Target, the HTH-type transcriptional regulator GltC from Eubacteriales (possibly one domain of it): MHLNQIKSFLTVSKMLNFTNAARQNGVPQSTISRQISDLEQQLGVKLFYRTKRDVRLTEEGRTFIPYAQEILDAARKGSYAVKQLHDGAKGRLSIATVSSSDSFLRECLKEFGQAYPDIIVDITYISGGEVLIDENDDPYDFHFLYTDMLPDSDEFEMLDIHTDQLNFVLPAGWLEKKKINTDTLRREKFILLTEAENPLLYMQIMNFCRTHRFSPVIANQFSDMRSVLLSVSAGLGISILPEILPEGLPLMDLETCPVDDSYSIECAVAWKKSLLNPAASLFLDIIRKLRDNQ

Starting design, a 90-residue minibinder: SRRRRRRRRRRRIRLFLNFIRRALKRANKKKLALFLDALKDFLKDSDDGDDEVSDFLDDIISAVKHGDRFDRDFFRRLFQRLVRLIRRKR

Predicted structure:
Amino acid sequence: MHLNQIKSFLTVSKMLNFTNAARQNGVPQSTISRQISDLEQQLGVKLFYRTKRDVRLTEEGRTFIPYAQEILDAARKGSYAVKQLHDGAKGRLSIATVSSSDSFLRECLKEFGQAYPDIIVDITYISGGEVLIDENDDPYDFHFLYTDMLPDSDEFEMLDIHTDQLNFVLPAGWLEKKKINTDTLRREKFILLTEAENPLLYMQIMNFCRTHRFSPVIANQFSDMRSVLLSVSAGLGISILPEILPEGLPLMDLETCPVDDSYSIECAVAWKKSLLNPAASLFLDIIRKLRDNQ
Amino acid sequence: SRRRRRRRRRRRIRLFLNFIRRALKRANKKKLALFLDALKDFLKDSDDGDDEVSDFLDDIISAVKHGDRFDRDFFRRLFQRLVRLIRRKR
């Protein structure tokens, strides 16, 4: 069994066309056909049905796909490990992130840094409103972003990470004196994140207020969540924020309670289907491992 | 300026349509209803709100909220019609 046979099998399994698979792999069609026939002979089964104008996978062919993928992945990882031992693994991984995905990203980075200490990881924080990137000029290997902000494009794969419910954020003691209802909310001063910083959050807040038939009195807006929290803790107003809040603030002067189960921020990691950076393939394995362990 | 306001309005509509498209792909009824409702409100707050677009949105929202099953192909066709209707009125 030869790696070129496995590569040719996977290419034909995706394209279901020997001529196109040969073009993609940069070899004559007779080479692809021979590689598939040799693989089938070694396995003692047919992996494809071939008719005059049609190529289809057999049941055995469909069964082999995940194992063929594992064979290629193991070969790639083994090659990287040997090169790391010989020359010292070097490389660069570039990650764009919005703040709400930090805990999962942190766990991924801890495991990645232990396994591949010589790979440099660049992390760029990007506001939720400015996440979308032109595929032809995308400098990042991975995007940790809001699921609902992903472009309508077939060129990205994604994996859901978590859902972050929306909470009212209130000064400590607020719930002892008041109740969450339309009359009370109508009289409150709201301290909000700007629409530019998080348009998905802002849209949901405005929809909540309208659905409950009031217009919020917006006393102030900040592009920084820490400034919102500081203002609320000082009693200058109330807010609505995702339930996961930034670390490092003393939150003892705050109370939270859920808004409505209908309002949430969903987070995902996205990457291009054509991962060219070898370091990115290694990081993706860690993402999948940790996501499966959740 | 009028030009900046039109550009901002088009960007907002594109964001709403992307949110709706994503919710459709994921078969997420709650999010689909939320984003459709938000789009309706945005269009209603604009001067010269279009009753035809608003009425069509109401029909889609009702079908999403009250349907027993989520028929992805049905809602995709309605969404495509919505997009064409919005583009004709822009």

The binder met the target through its first two helices. Helix 1 ran past target residues T147 to D152 and reached E195, while helix 2 lay against the target helix carrying L200, M203, Q204, N207 and R210. The site thus combined a hydrophobic patch (M149, L200, M203) with a charged, mostly acidic rim.

Every structure and every gain, loss or tie described here was computed, and none was measured. Each mutant was compared with the parent sequence, meaning the best design up to that point. Substitutions always refer to the binder.

## Mutant 1: D37Y+D45R+R90Q

Binder D37, in helix 2, hydrogen-bonded to target N207 and formed a salt bridge with R210. D45, further along that helix, and the terminal R90 had no stable contact with the target. Put simply, the substitutions were predicted to leave the binder sticking about as tightly as before.

Y37 packed against target R210 without the aspartate's polar bonds, R45 formed a salt bridge with target E195, and Q90 stayed out of contact. Gains and losses may have cancelled, or each may have been small. The parent sequence was retained.

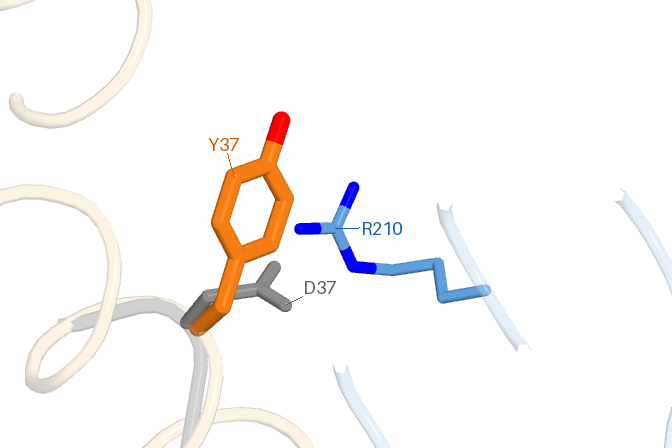
D37Y beside target R210, with the old binder overlaid on the new pose, the old side chain in gray, the new one in orange and the target in blue. The close-ups each come from a single predicted structure, whose polar contacts are dashed; the text follows the consensus of the predictions, so the two can differ.

## Mutant 2: D45R

This mutant changed only binder D45, which had no lasting partner on the target. Introducing D45R kept the predicted affinity about level.

R45 again paired with target E195, but elsewhere binder R26 lost its salt bridge to target D160. An exposed ion pair often yields little, since both charges must give up some water to form it. The substitution was not adopted here.

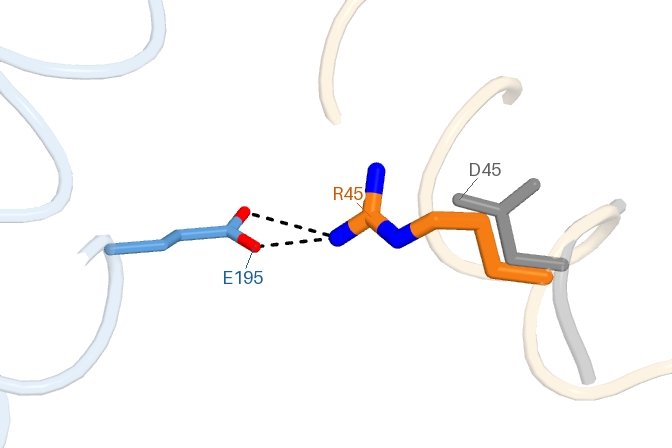
D45R and target E195, with the old binder overlaid on the new pose.

## Mutant 3: F16H+F19L+L34M

In helix 1, binder F16 rested on target M203, and F19 on D148, M149, L200 and M203. In helix 2, L34 lay against target Q204, N207 and Y263. Given these substitutions, the mutant was expected to surpass the parent sequence in binding.

H16 stayed on target M203, and L19 kept the phenylalanine's partners except L200. M34 left Y263 and reached M203 while holding Q204 and N207. Smaller or more flexible side chains may have fitted together better around M203, although no single substitution could be credited. This mutant became the parent sequence.

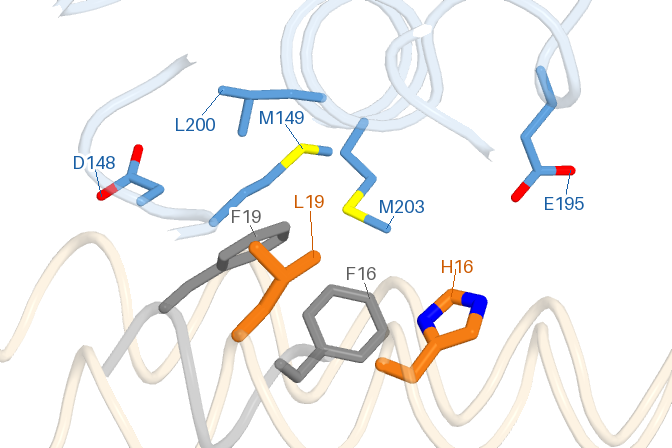
F19L and F16H with target D148, M149, E195, L200 and M203.

## Mutant 4: N18M+R22K+D45R+R87E

Binder N18 now only brushed the target stretch from D148 to D152. R22 hydrogen-bonded to the backbone of target T147 and packed on D148 and L150, while D45 and R87 (helix 4) had no regular partners. When the substitutions were introduced, the modelled complex was tighter.

M18 packed on target M149. K22 hydrogen-bonded to the backbone of target T147, D148 and L150 and leaned on D152. R45 paired with target E195, and E87 remained away from the interface. A compact lysine ammonium group suits a cluster of backbone carbonyls, so K22 and the new methionine packing were plausible sources of the gain, though neither was tested alone. All four substitutions were carried forward.

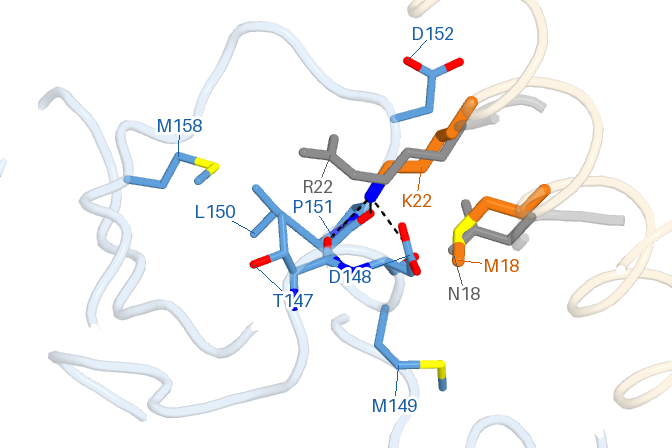
R22K and N18M beside the target stretch from T147 to D152.

## Mutant 5: R12M

Binder R12 had formed a salt bridge with target E195 in the starting design, but by now it only grazed G129, E195 and A196. Predicted binding after R12M improved.

M12 packed against target E195. With binder R45 already pairing with that glutamate, an uncharged chain resting along its side was probably more useful than another positive charge. M12 joined the parent sequence.

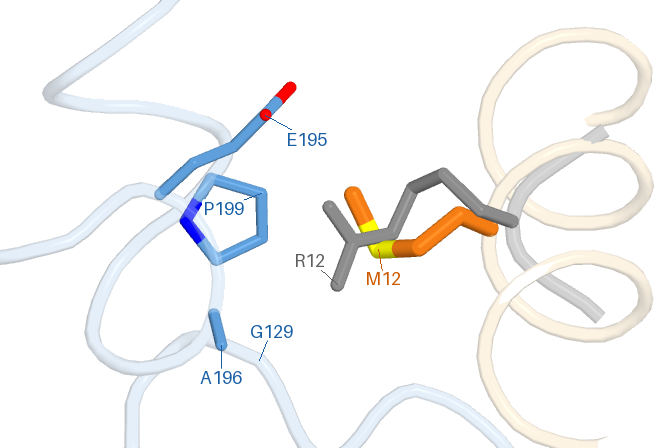
R12M with target G129, E195, A196 and P199.

## Mutant 6: F35M

Binder F35, in helix 2, packed on target L200 and M203. Put simply, F35M was predicted to make the binder stick far less tightly.

M35 scarcely reached either residue, and binder K31 lost its salt bridge to target E266. Hydrophobicity alone seemed insufficient here, as the patch probably needed the broad, rigid face of the ring. F35 was kept.

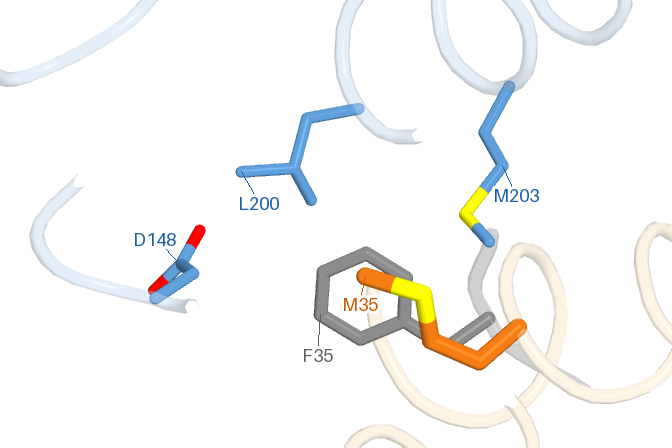
F35M with target D148, L200 and M203.

## Mutant 7: R11H+L15M+M18I+K31R

Binder R11 skimmed target G129 to L132, L15 packed on V131, M149 and P199, and M18 on M149 and P151. Binder K31 formed salt bridges with target D148 and E266. Introducing these substitutions lowered the predicted affinity.

H11 hydrogen-bonded to the backbone of target G129 and packed on E130 and L132. M15 touched G129, L132 and M149, and I18 packed only on L132. R31 kept D148 but traded E266 for the backbone of S264. Binder K22, although unchanged, lost its hydrogen bonds to target T147 and D148. Helix 1 may have gained contact near L132 at the expense of a more valuable anchor. The parent sequence stood.

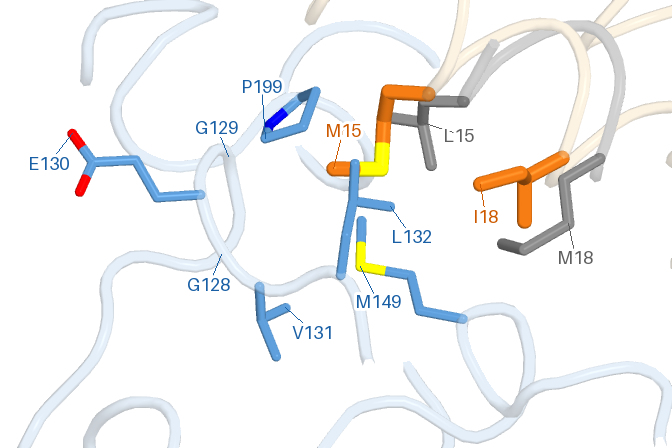
L15M and M18I with target G129, V131, L132, M149 and P199.

## Mutant 8: M12Q+M34F+F35L

Binder M12 lay on target E195, M34 on Q204 and N207, and F35 on L200 and M203. Given these substitutions, the mutant was expected to fall far short of the parent sequence in binding.

No reliable pose emerged, so there were no new contacts to interpret. Losing the ring at position 35 was a reasonable suspect after F35M, but the other substitutions could also have contributed. None was kept.

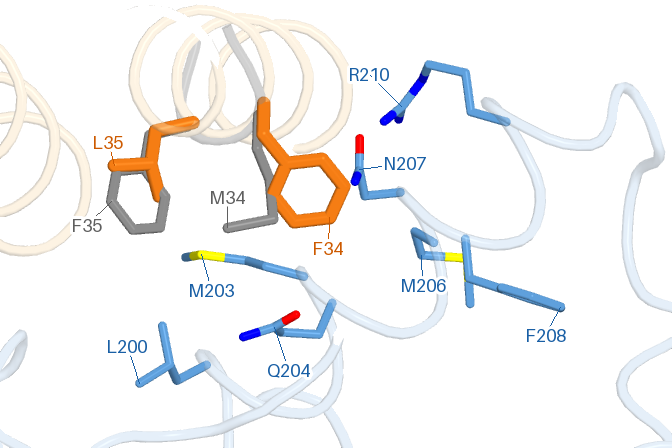
M34F and F35L overlaid on the earlier design's pose, near target L200, M203, Q204 and N207.

## Mutant 9: K30L+M34Q+D37E+D41S

All four positions lay in helix 2. Binder K30 had no consistent contact, M34 packed on target Q204 and N207, and D37 and D41 both formed salt bridges with target R210. When the substitutions were introduced, the modelled complex was much weaker.

Q34 retained only N207, E37 touched R210 without a salt bridge, and neither L30 nor S41 engaged the target. Leaving R210 with no charge partner while thinning the packing at position 34 could explain the drop, though the effects were not separated. The mutant was discarded.

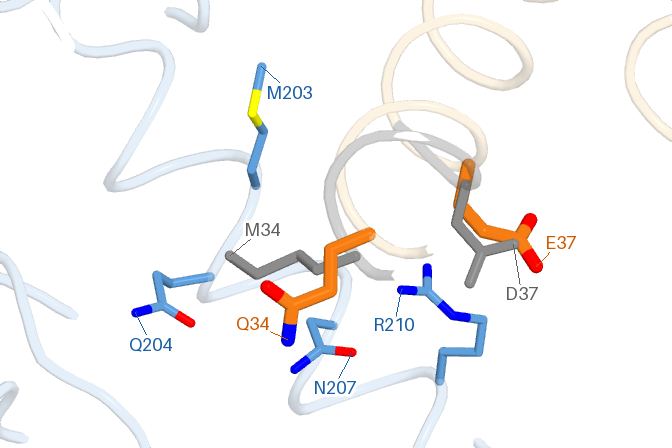
M34Q and D37E with target M203, Q204, N207 and R210.

## Mutant 10: L19A+R21Y+K22P+A38R

Binder L19 packed on target D148 and M203, R21 lightly touched D152, and K22 held the backbone of T147, D148 and L150. Binder A38 sat against target M203. Predicted binding after these substitutions deteriorated sharply.

The binder adopted a different pose. A19 touched target M203 and made a backbone hydrogen bond to Q204, Y21 lay on E266, and P22 on S262. R38 hydrogen-bonded to target N207 but came close to the like-charged R210. Proline strains a helix and cannot replace lysine's hydrogen bonds, while arginine probably overfilled the alanine's space. Either could have displaced the binder, and the parent sequence was unchanged.

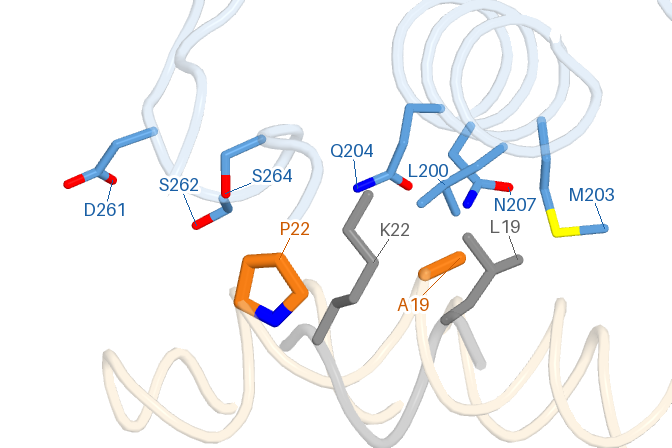
K22P and L19A near target M203, Q204 and S262, with the old binder overlaid on the new pose.

## Mutant 11: R14M+L15F+K22E

Binder R14 had no stable target contact, L15 packed on target V131, M149 and P199, and K22 bonded to the backbone of T147, D148 and L150. Put simply, the substitutions were predicted to loosen the binder's hold greatly.

M14 just reached target L132, and F15 packed on M149, P199 and M203. E22 lay against D148 and L150 without the lysine's hydrogen bonds. A carboxylate cannot donate to carbonyls and would be repelled by target D148 and D152, which made K22E the likeliest cause, though it was not isolated. Nothing was carried forward.

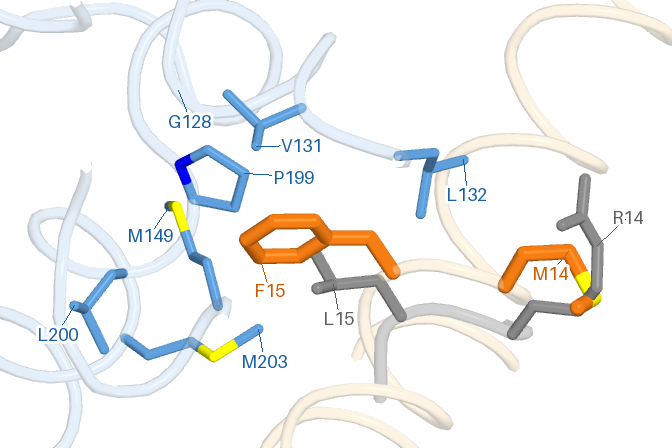
L15F and R14M with target V131, L132, M149, P199 and M203.

## Mutant 12: R11G

Binder R11 made only glancing contact with target G129, E130, V131 and L132. Introducing R11G left the predicted affinity essentially where it was.

G11 barely reached target L132. Removing the whole side chain at no clear cost suggested that this position contributed little. With nothing gained, R11 stayed.

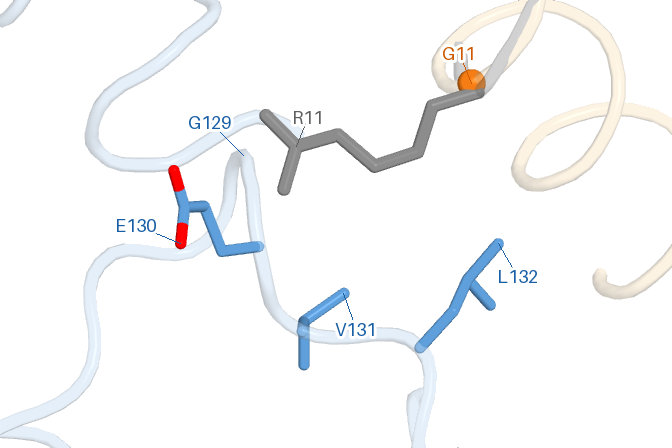
R11G with target G129, E130, V131 and L132.

## Mutant 13: R8Y

Binder R8, early in helix 1, had no persistent contact with the target. Given R8Y, the mutant was expected to bind better than the parent sequence.

Y8 packed on target A196. Alanine's small side chain leaves room for a ring to lie against the helix, and the tyrosine probably extended the buried surface at this edge. This mutant became the parent sequence.

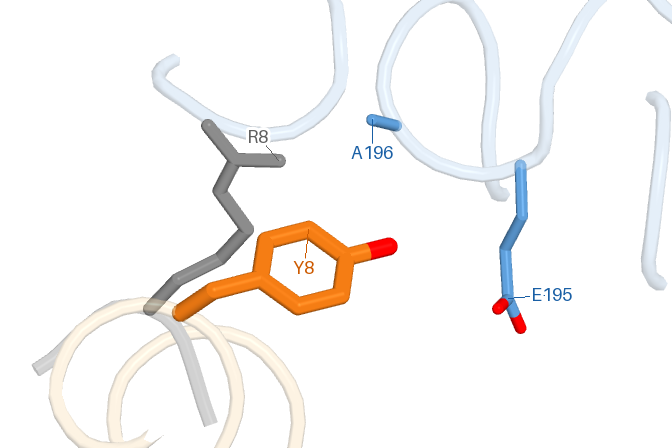
R8Y with target E195 and A196.

## Mutant 14: M12H

Binder M12 packed against target E195. When M12H was introduced, the modelled complex was weaker.

H12 also packed on E195, so its own contacts did not explain the loss, although binder R45 no longer rested on target Y202. A rigid, polar ring may have fitted less well than flexible methionine. M12 was retained.

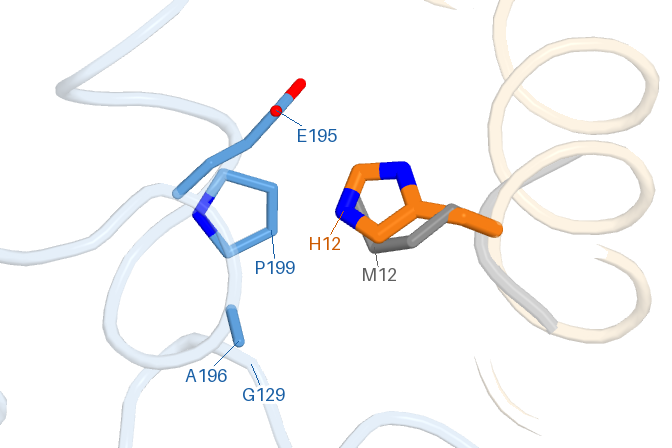
M12H with target G129, E195, A196 and P199.

## Mutant 15: F35T

Binder F35 still covered target L200 and M203. Predicted binding after F35T deteriorated.

T35 hardly touched M203 and did not reach L200. Binder L19 and M34 picked up contacts with L200 and M203 respectively, but H16 left M203, and R21 and K22 lost contacts with target D152. As with methionine, the replacement seemed unable to cover the patch as the ring had. F35 remained.

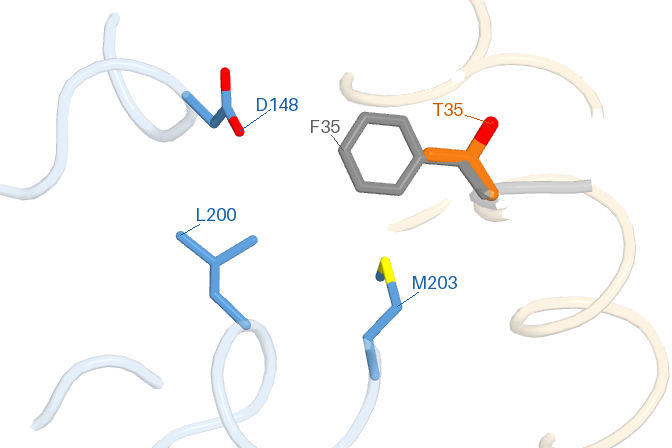
F35T with target D148, L200 and M203.

## Mutant 16: D37Y

Binder D37 packed on target R210 and formed a salt bridge with it. Put simply, D37Y was predicted to leave the binder sticking much as before.

Y37 kept the packing without the salt bridge, and binder L19 gained contact with target L200. A ring against arginine may have compensated for the lost ion pair, particularly with binder D41 still supplying a negative charge. The substitution was not adopted.

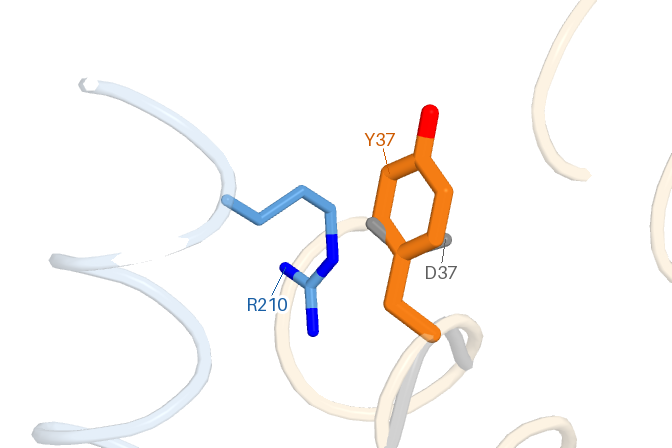
D37Y beside target R210.

## The best design and what the target wants

The best design was mutant 13, which carried R8Y+M12 in helix 1 together with the substitutions of mutants 3 and 4, or in full R8Y+R12M+F16H+N18M+F19L+R22K+L34M+D45R+R87E. It was predicted to bind far better than the starting design, with a confidently modelled interface.

Final sequence: SRRRRRRYRRRMIRLHLMLIRKALKRANKKKLAMFLDALKDFLKRSDDGDDEVSDFLDDIISAVKHGDRFDRDFFRRLFQRLVRLIERKR

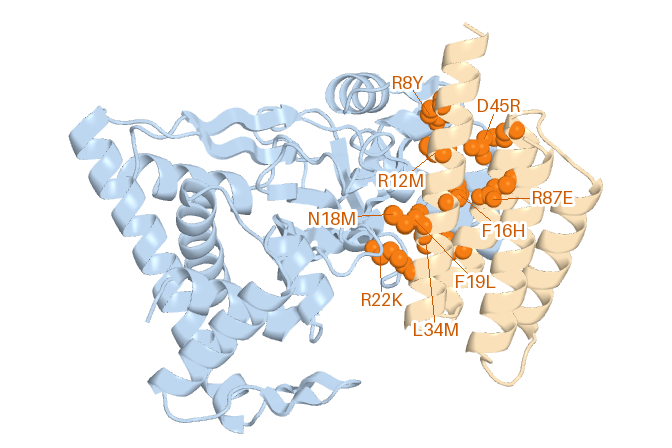
The whole final complex, with the target in pale blue, the binder in pale orange and the side chains that differ from the start as orange spheres.

The predictions favored close packing around target M149, L200 and M203. Binder F35 had the clearest support, since both single replacements weakened predicted binding. H16, L19 and the small A38 surrounded target M203, L15 and M18 covered M149, and M34 lay along Q204 and N207, although these residues were only varied in groups. At the edge of the site, single substitutions favored tyrosine at binder position 8 against target A196, and methionine over arginine or histidine at position 12 against E195.

On the rim, the favored design placed lysine at binder position 22 against the backbone of target T147, D148 and L150. Positive side chains at 21, 25 and 31 faced target D152, D148 and E266, and aspartates at 37 and 41 faced R210. Position 37 also tolerated tyrosine, position 11 tolerated glycine, and the salt bridge from R45 brought no clear gain alone.

The predictions argued most directly against removing the ring at position 35. On the less certain evidence of combined substitutions, they also disfavored proline or an acid at 22, a bulky positive residue at 38, and leaving target R210 without a salt bridge.